Reshaping a minibinder against a PIN family toxin

Our target is a putative PIN family toxin component of a toxin-antitoxin system from Bacteroidota, possibly one domain of the full protein.

Target sequence: MKNKFFVFDTNTLISASIAYTSNPKKAVDKARRVGKLLFSNETLNELSLVLMRRKFDKYISLEDRLVYLQRVEKEATIRVTTSNFTDCRDVKDNIFLNLAFDWNAECIISGDTDLLILNPFKEIPIITPTQFLEQYS

The site is mostly helical, mixing greasy side chains with polar and charged ones. Facing it is a helical minibinder of 74 residues.

Starting binder: EEEEEEEEENEEVIRLQKFMIKLYERNPGFREFAPLFLSLMEKAIRKAEANGNTALAEELKKIYQRFRRIIRQQ

Computed backbone of the complex, before any changes:
Amino acid sequence: MKNKFFVFDTNTLISASIAYTSNPKKAVDKARRVGKLLFSNETLNELSLVLMRRKFDKYISLEDRLVYLQRVEKEATIRVTTSNFTDCRDVKDNIFLNLAFDWNAECIISGDTDLLILNPFKEIPIITPTQFLEQYS
Amino acid sequence: EEEEEEEEENEEVIRLQKFMIKLYERNPGFREFAPLFLSLMEKAIRKAEANGNTALAEELKKIYQRFRRIIRQQ
């Protein structure tokens, strides 16, 4: 039986970690219920480094952020990517396109307008957490 | 029951410490976090000692010394 793969951008996953009653959190929880969260080493590394930034000290302790990262890595479906797309204005964001395309993700979930403007990317929807919750209810 | 919960809690603390080492080794971007990771490990040791959890404290000290060796080899 084929699992559905969902790619979340970094900021959506961070938002989900901060506010567990938010649309990002609900979207992540739903994606886990209906399929698998898809990561590459590149997307895991980005999440790990961004979440450790000092600006989050006021909202989540370092220890709790480490616990969150450990759970994400434990539950993640990790895949190696080979594509090298350059479509994103921010070159760092191409890692999400590479991952989603290489492994036939159901969609990319993001609030980033630089990603959203590319929707659909090679027939892969790029949608917000709110749109994801509406479409997969 | 109480022993199983304590063993599971100890294992979770140990796994978190080992996870910090894994992050450090896997990603050069975490090299700047070594002092913070050492501080968290020291705090966990002190907490285990304060709680009388000698077995956990000894295991955490082993992990701490392992990390210090890894840092020095960089």

The binder's first helix lies along target Leu66, Val67, Leu69, Gln70 and Glu73, while its second covers target Ser48, Leu49, Met52 and Leu62. Every structure and binding verdict here is computed, not measured.

Each step mutates the incumbent, our best binder so far. A variant takes over only if it is predicted to bind better; otherwise its mutations are dropped.

Step 1. We begin with alanine in place of Leu23. Versus the incumbent, this variant is predicted to be a far weaker binder. Leu23 only grazes target Ser48 and Leu66, yet without it no reliable binding pose emerges. Those light contacts hardly explain the loss; perhaps the leucine supports neighbouring binder side chains.

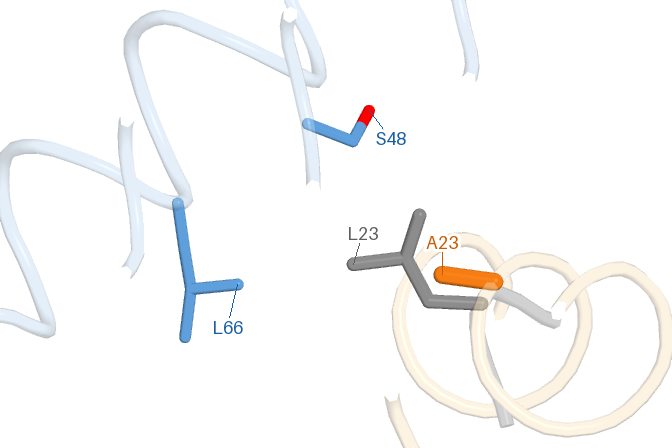
Alanine in place of Leu23 near target Ser48 and Leu66, with the old side chain gray, the new one orange and target residues blue. The close-ups each come from a single predicted structure, whose polar contacts are dashed; the discussion ignores those that don't recur across predictions.

Step 2. Once we put asparagine in place of Leu16, phenylalanine in place of Lys22, and tyrosines in place of Phe30 and Phe33, predicted binding becomes far weaker. The originals pack against target Leu66, Val67, Ser48, Leu49 and Met52, and Lys22 pairs with target Glu73. The variant has no dependable pose, and we cannot single out a culprit.

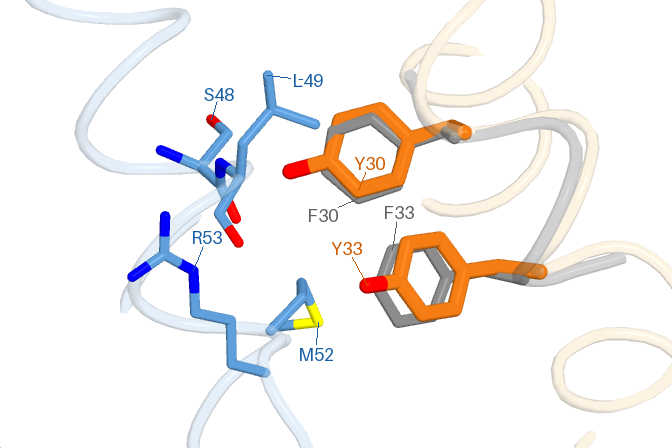
Tyrosines in place of Phe30 and Phe33, with target Ser48, Leu49, Met52 and Arg53.

Step 3. With tyrosine in place of Phe33 alone, the predicted grip is about the same as before. Either ring rests on target Met52, so the added hydroxyl seems tolerated here.

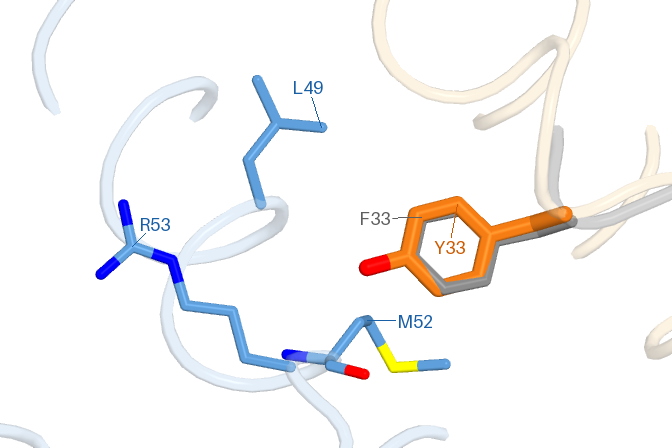
Tyrosine in place of Phe33, with target Leu49, Met52 and Arg53.

Step 4. Now take tyrosine in place of Phe37. This variant is expected to bind far more weakly than the incumbent. Both rings lean on target Leu66, so the contacts offer no explanation. Possibly the hydroxyl is buried without a hydrogen-bonding partner.

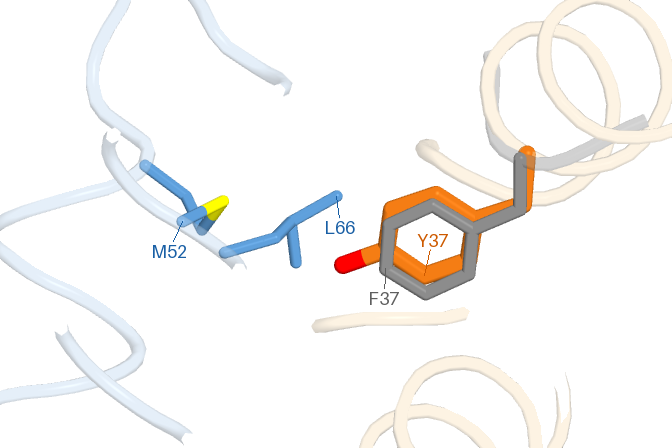
Tyrosine in place of Phe37, with target Met52 and Leu66.

Step 5. With glutamate in place of Arg15, serine in place of Phe19 and phenylalanine in place of Arg26, the modelled binder becomes much weaker and finds no convincing pose. Serine cannot reproduce Phe19's packing on target Leu69 and Gln70, nor phenylalanine Arg26's salt bridge to target Glu73. Either loss could matter.

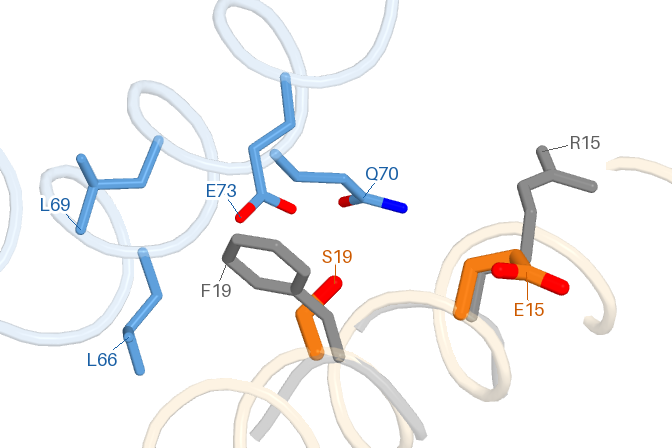
Serine in place of Phe19 and glutamate in place of Arg15, with target Leu66, Leu69, Gln70 and Glu73.

Step 6. With only glutamate in place of Arg15, the predicted grip is tighter, and we have a new incumbent. The backbone hydrogen bond with target Gln70 survives the charge reversal, so the contacts leave the gain unexplained. The previous step's trouble probably involves its other mutations.

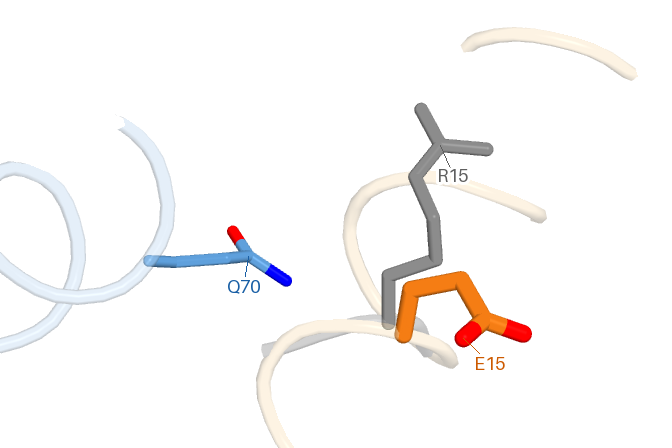
Glutamate in place of Arg15, beside target Gln70.

Step 7. Next come lysine in place of Val13, tyrosine in place of Phe33 and aspartate in place of Leu36. This variant is predicted to be the stronger binder, and all three carry forward. Lys13 has no lasting target contact, and Tyr33 stays on target Met52. Asp36 keeps leucine's contact with target Leu62 and adds a salt bridge to target Arg54, a plausible but untested source of the gain.

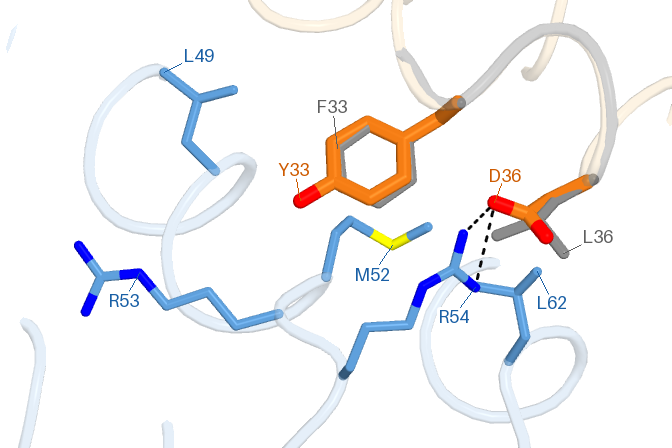
Tyrosine in place of Phe33 and aspartate in place of Leu36, with target Met52, Arg54 and Leu62.

Step 8. Once we have lysine in place of Leu16, isoleucine in place of Leu23 and tryptophan in place of Phe30, computed binding becomes far weaker. Lys16 pairs with target Glu63 but leaves Leu66, while Ile23 still touches the target only lightly. Trp30 hydrogen-bonds to target Ser48 and spreads across nearby leucines, but abandons Leu49. The new polar bonds may not repay the lost hydrophobic packing.

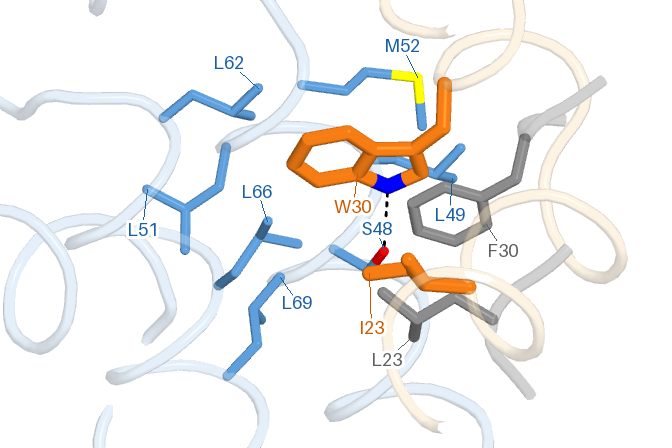
Tryptophan in place of Phe30 and isoleucine in place of Leu23, with target Ser48, Leu49, Met52 and Leu66.

Step 9. With tyrosine in place of Arg26, aspartate in place of Asn27 and glutamate in place of Phe30, the expected grip is much looser, with no trustworthy pose. The originals supply the salt bridge to target Glu73, a hydrogen bond to Asn45, and cover for Leu49 and Met52. Adding acids near that greasy patch may be costly.

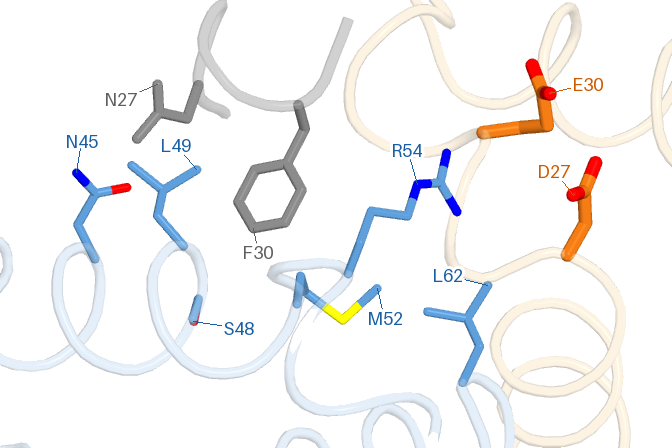
Glutamate in place of Phe30 and aspartate in place of Asn27, overlaid on the incumbent's pose, with target Asn45, Ser48, Leu49 and Met52.

Step 10. Consider histidine in place of Phe19, tyrosine in place of Asn27 and isoleucine in place of Phe37. Versus the incumbent, this is predicted to be much the weaker binder. His19 and Tyr27 both hydrogen-bond to target Glu73, but His19 loses target Leu69, and Ile37 no longer holds target Met52 or Leu66. Large rings may be needed to reach these surfaces.

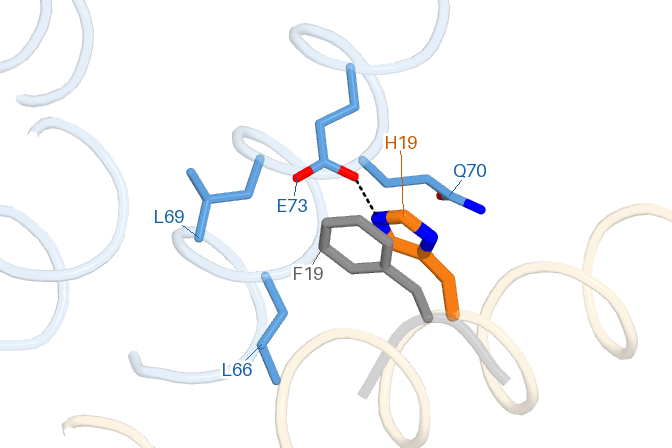
Histidine in place of Phe19, with target Leu66, Leu69, Gln70 and Glu73.

Step 11. Once glutamine is in place of Phe19, tryptophan in place of Asn27 and glutamate in place of Tyr33, predicted binding weakens greatly. The binder shifts, with Trp27 settling on target Met52 and Arg53 and Glu33 leaving Met52. Gln19 hydrogen-bonds to target Glu73, but binder Arg26 loses its salt bridge there.

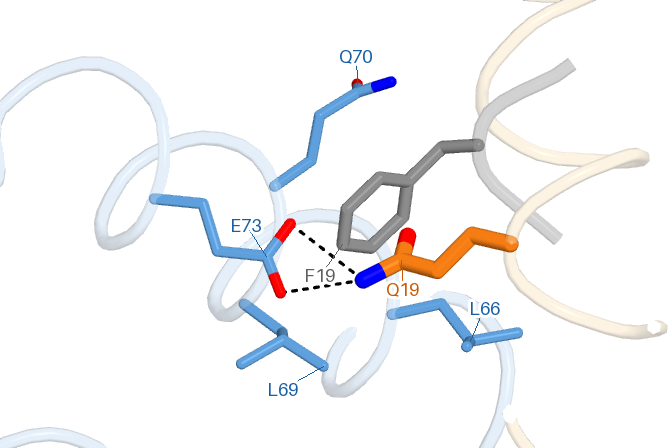
Glutamine in place of Phe19, with target Leu66, Leu69, Gln70 and Glu73.

Step 12. With leucine in place of Glu15, phenylalanine in place of Leu16 and arginine in place of Gly29, the modelled grip is essentially unchanged. Phe16 extends its packing to target Glu63 and Gln70, and Arg29 lies against target Leu49. But Leu15 lacks the hydrogen bond with target Gln70, and binder Leu40 leaves target Leu62, so gains and losses may cancel.

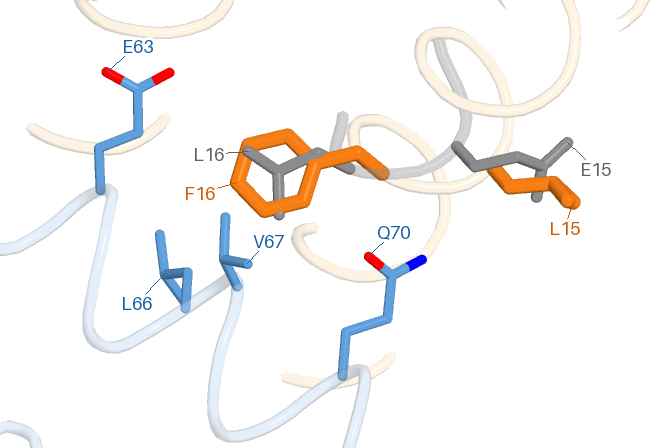
Phenylalanine in place of Leu16 and leucine in place of Glu15, with target Glu63, Leu66, Val67 and Gln70.

Step 13. Now we have alanine in place of Gly29, glutamate in place of Phe30, proline in place of Asp36 and isoleucine in place of Leu40. This variant is predicted to be weaker than the incumbent. Ala29 and Ile40 preserve the old contacts. Glu30 hydrogen-bonds to target Ser48 but lets go of Met52, and Pro36 forfeits the salt bridge to target Arg54; both are reasonable suspects.

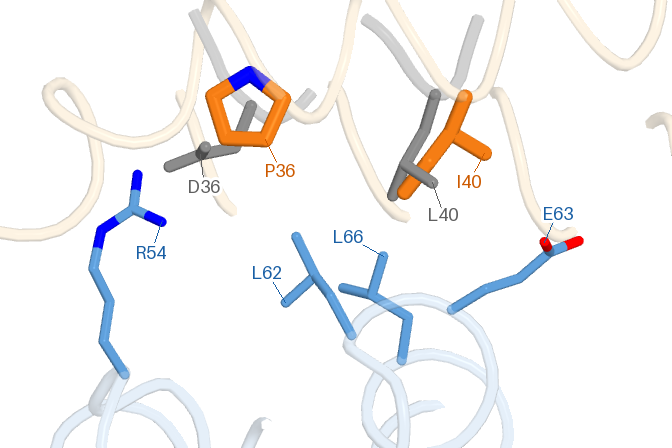
Isoleucine in place of Leu40 and proline in place of Asp36, with target Arg54, Leu62 and Glu63.

Step 14. With tryptophan in place of Phe19, glycine in place of Ala44, glutamate in place of Asn51 and valine in place of Ile71, predicted binding becomes neither appreciably tighter nor weaker. Only Trp19 steadily touches the target, adding packing on Leu66 and a hydrogen bond to Glu73. Binder Phe37 meanwhile loses target Met52, and Asp36 loses target Leu62, perhaps offsetting that.

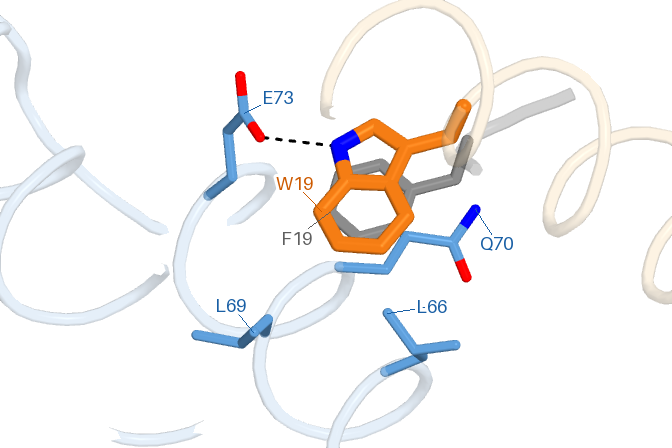
Tryptophan in place of Phe19, with target Leu66, Leu69, Gln70 and Glu73.

Step 15. With aspartate in place of Glu15, glutamate in place of Leu23, methionine in place of Phe30 and isoleucine in place of Leu40, the computed grip is looser. Asp15 and Ile40 keep their predecessors' contacts. Glu23 hydrogen-bonds to target Ser48 but sits near target Glu73, where like charges probably repel. Met30 keeps target Met52 but loses Ser48 and Leu49.

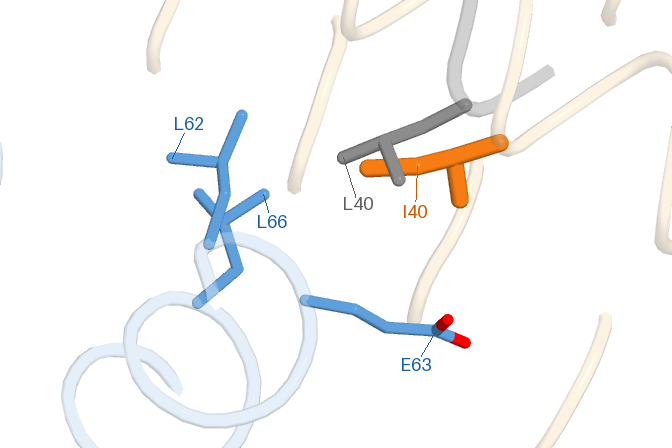
Isoleucine in place of Leu40, with target Leu62, Glu63 and Leu66.

Step 16. Take glutamate in place of Leu16, glycine in place of Phe19, glutamine in place of Lys22 and methionine in place of Leu23. Versus the incumbent, we expect a far weaker binder. Glu16 trades hydrophobic packing for a spot near like-charged target Glu63, while Gly19 and Gln22 offer almost no contact. Met23 spreads from target Leu66 to Glu73, apparently without compensating.

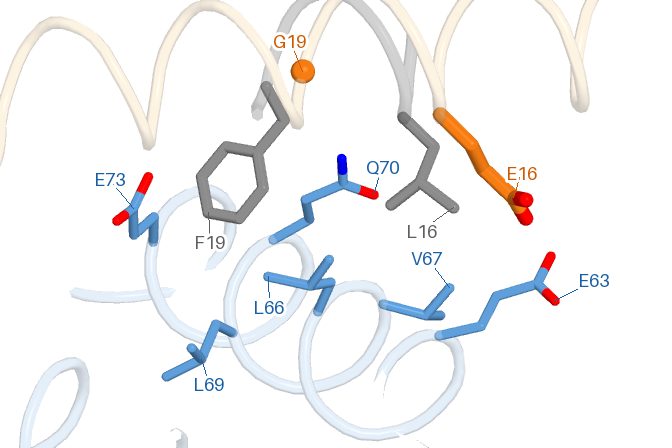
Glutamate in place of Leu16 and glycine in place of Phe19, with target Glu63, Leu66, Val67, Leu69 and Gln70.

Step 17. Once we put phenylalanines in place of Leu16 and Leu23, isoleucine in place of Phe19 and valine in place of Phe37, predicted binding becomes far weaker, and the pose is uncertain. These mutations are all hydrophobic, but the rings that covered target Leu69, Met52 and Leu66 are gone. Shape seems to matter as well as greasiness.

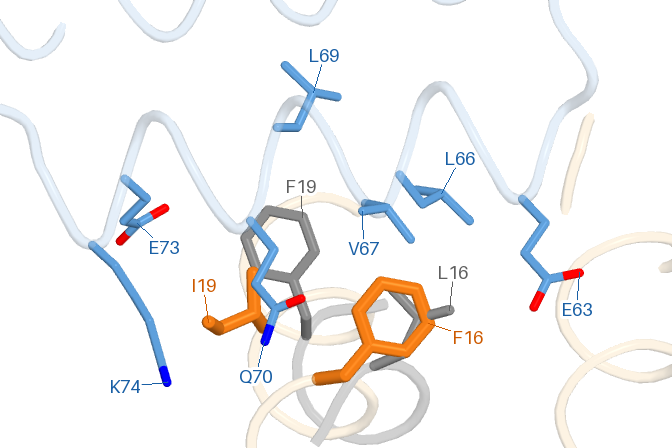
Phenylalanine in place of Leu16 and isoleucine in place of Phe19, with target Leu66, Val67, Leu69 and Gln70.

Step 18. With tyrosine in place of Glu15, tryptophan in place of Leu16 and threonine in place of Asp36, the modelled grip is far looser. Tyr15 rests on target Gln70 without the hydrogen bond, Trp16 misses target Leu66, and Thr36 cannot form the salt bridge to target Arg54. Extra bulk here coincides with lost contacts along the binder's second helix too.

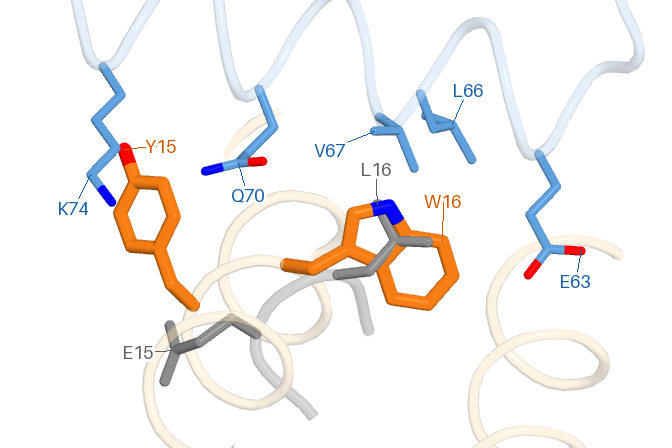
Tryptophan in place of Leu16 and tyrosine in place of Glu15, with target Glu63, Leu66, Val67 and Gln70.

Step 19. Here we have tryptophans in place of Phe19 and Phe37, phenylalanine in place of Asn27 and leucine in place of Phe30. This variant is predicted to be the stronger binder and becomes the incumbent. Trp19 again reaches target Leu66 and hydrogen-bonds to Glu73, while Trp37 keeps target Met52 and Leu66 covered. Phe27 exchanges a hydrogen bond for broad packing on target Asn41, Leu44, Asn45 and Ser48. The smaller Leu30 retains only target Leu49, perhaps making room for the new rings. Binder Arg26 gains a hydrogen bond to target Asn41, though Glu15 loses its bond with Gln70. No single mutation can claim the credit.

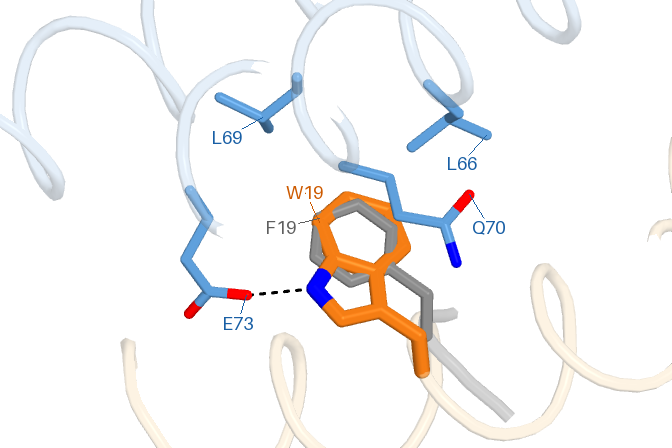
Tryptophan in place of Phe19, with target Leu66, Leu69, Gln70 and Glu73.

That is our best design, predicted to bind far better than the start, with a confidently modelled interface. It carries Lys13, Glu15, Trp19, Phe27, Leu30, Tyr33, Asp36 and Trp37.

Final binder: EEEEEEEEENEEKIELQKWMIKLYERFPGLREYAPDWLSLMEKAIRKAEANGNTALAEELKKIYQRFRRIIRQQ

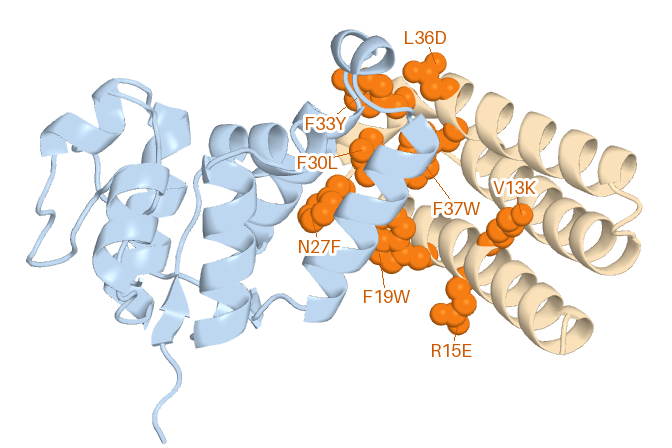
The final complex, with the target pale blue, the binder pale orange and side chains that differ from the start as orange spheres.

So what does this target want? The predictions favor a hydrophobic centre around target Leu66, supplied by binder Leu16, Met20 and large aromatics at 19 and 37, with Leu23 retained nearby. They favor Phe27 against target Leu44 and Asn45, together with Leu30 on target Leu49, a ring at 33 on target Met52, and Leu40 on target Leu62. At the edges they favor complementary charges, binder Arg26 for target Glu73 and binder Asp36 for target Arg54, along with glutamate over arginine at 15.

They disfavor alanine at 23 and tyrosine at 37. Less certainly, since these mutations come in groups, they disfavor small or polar side chains at 19, small branched ones at 37, and charges at 16, 23 or 30. New hydrogen bonds do not appear to rescue a design that gives up its central packing.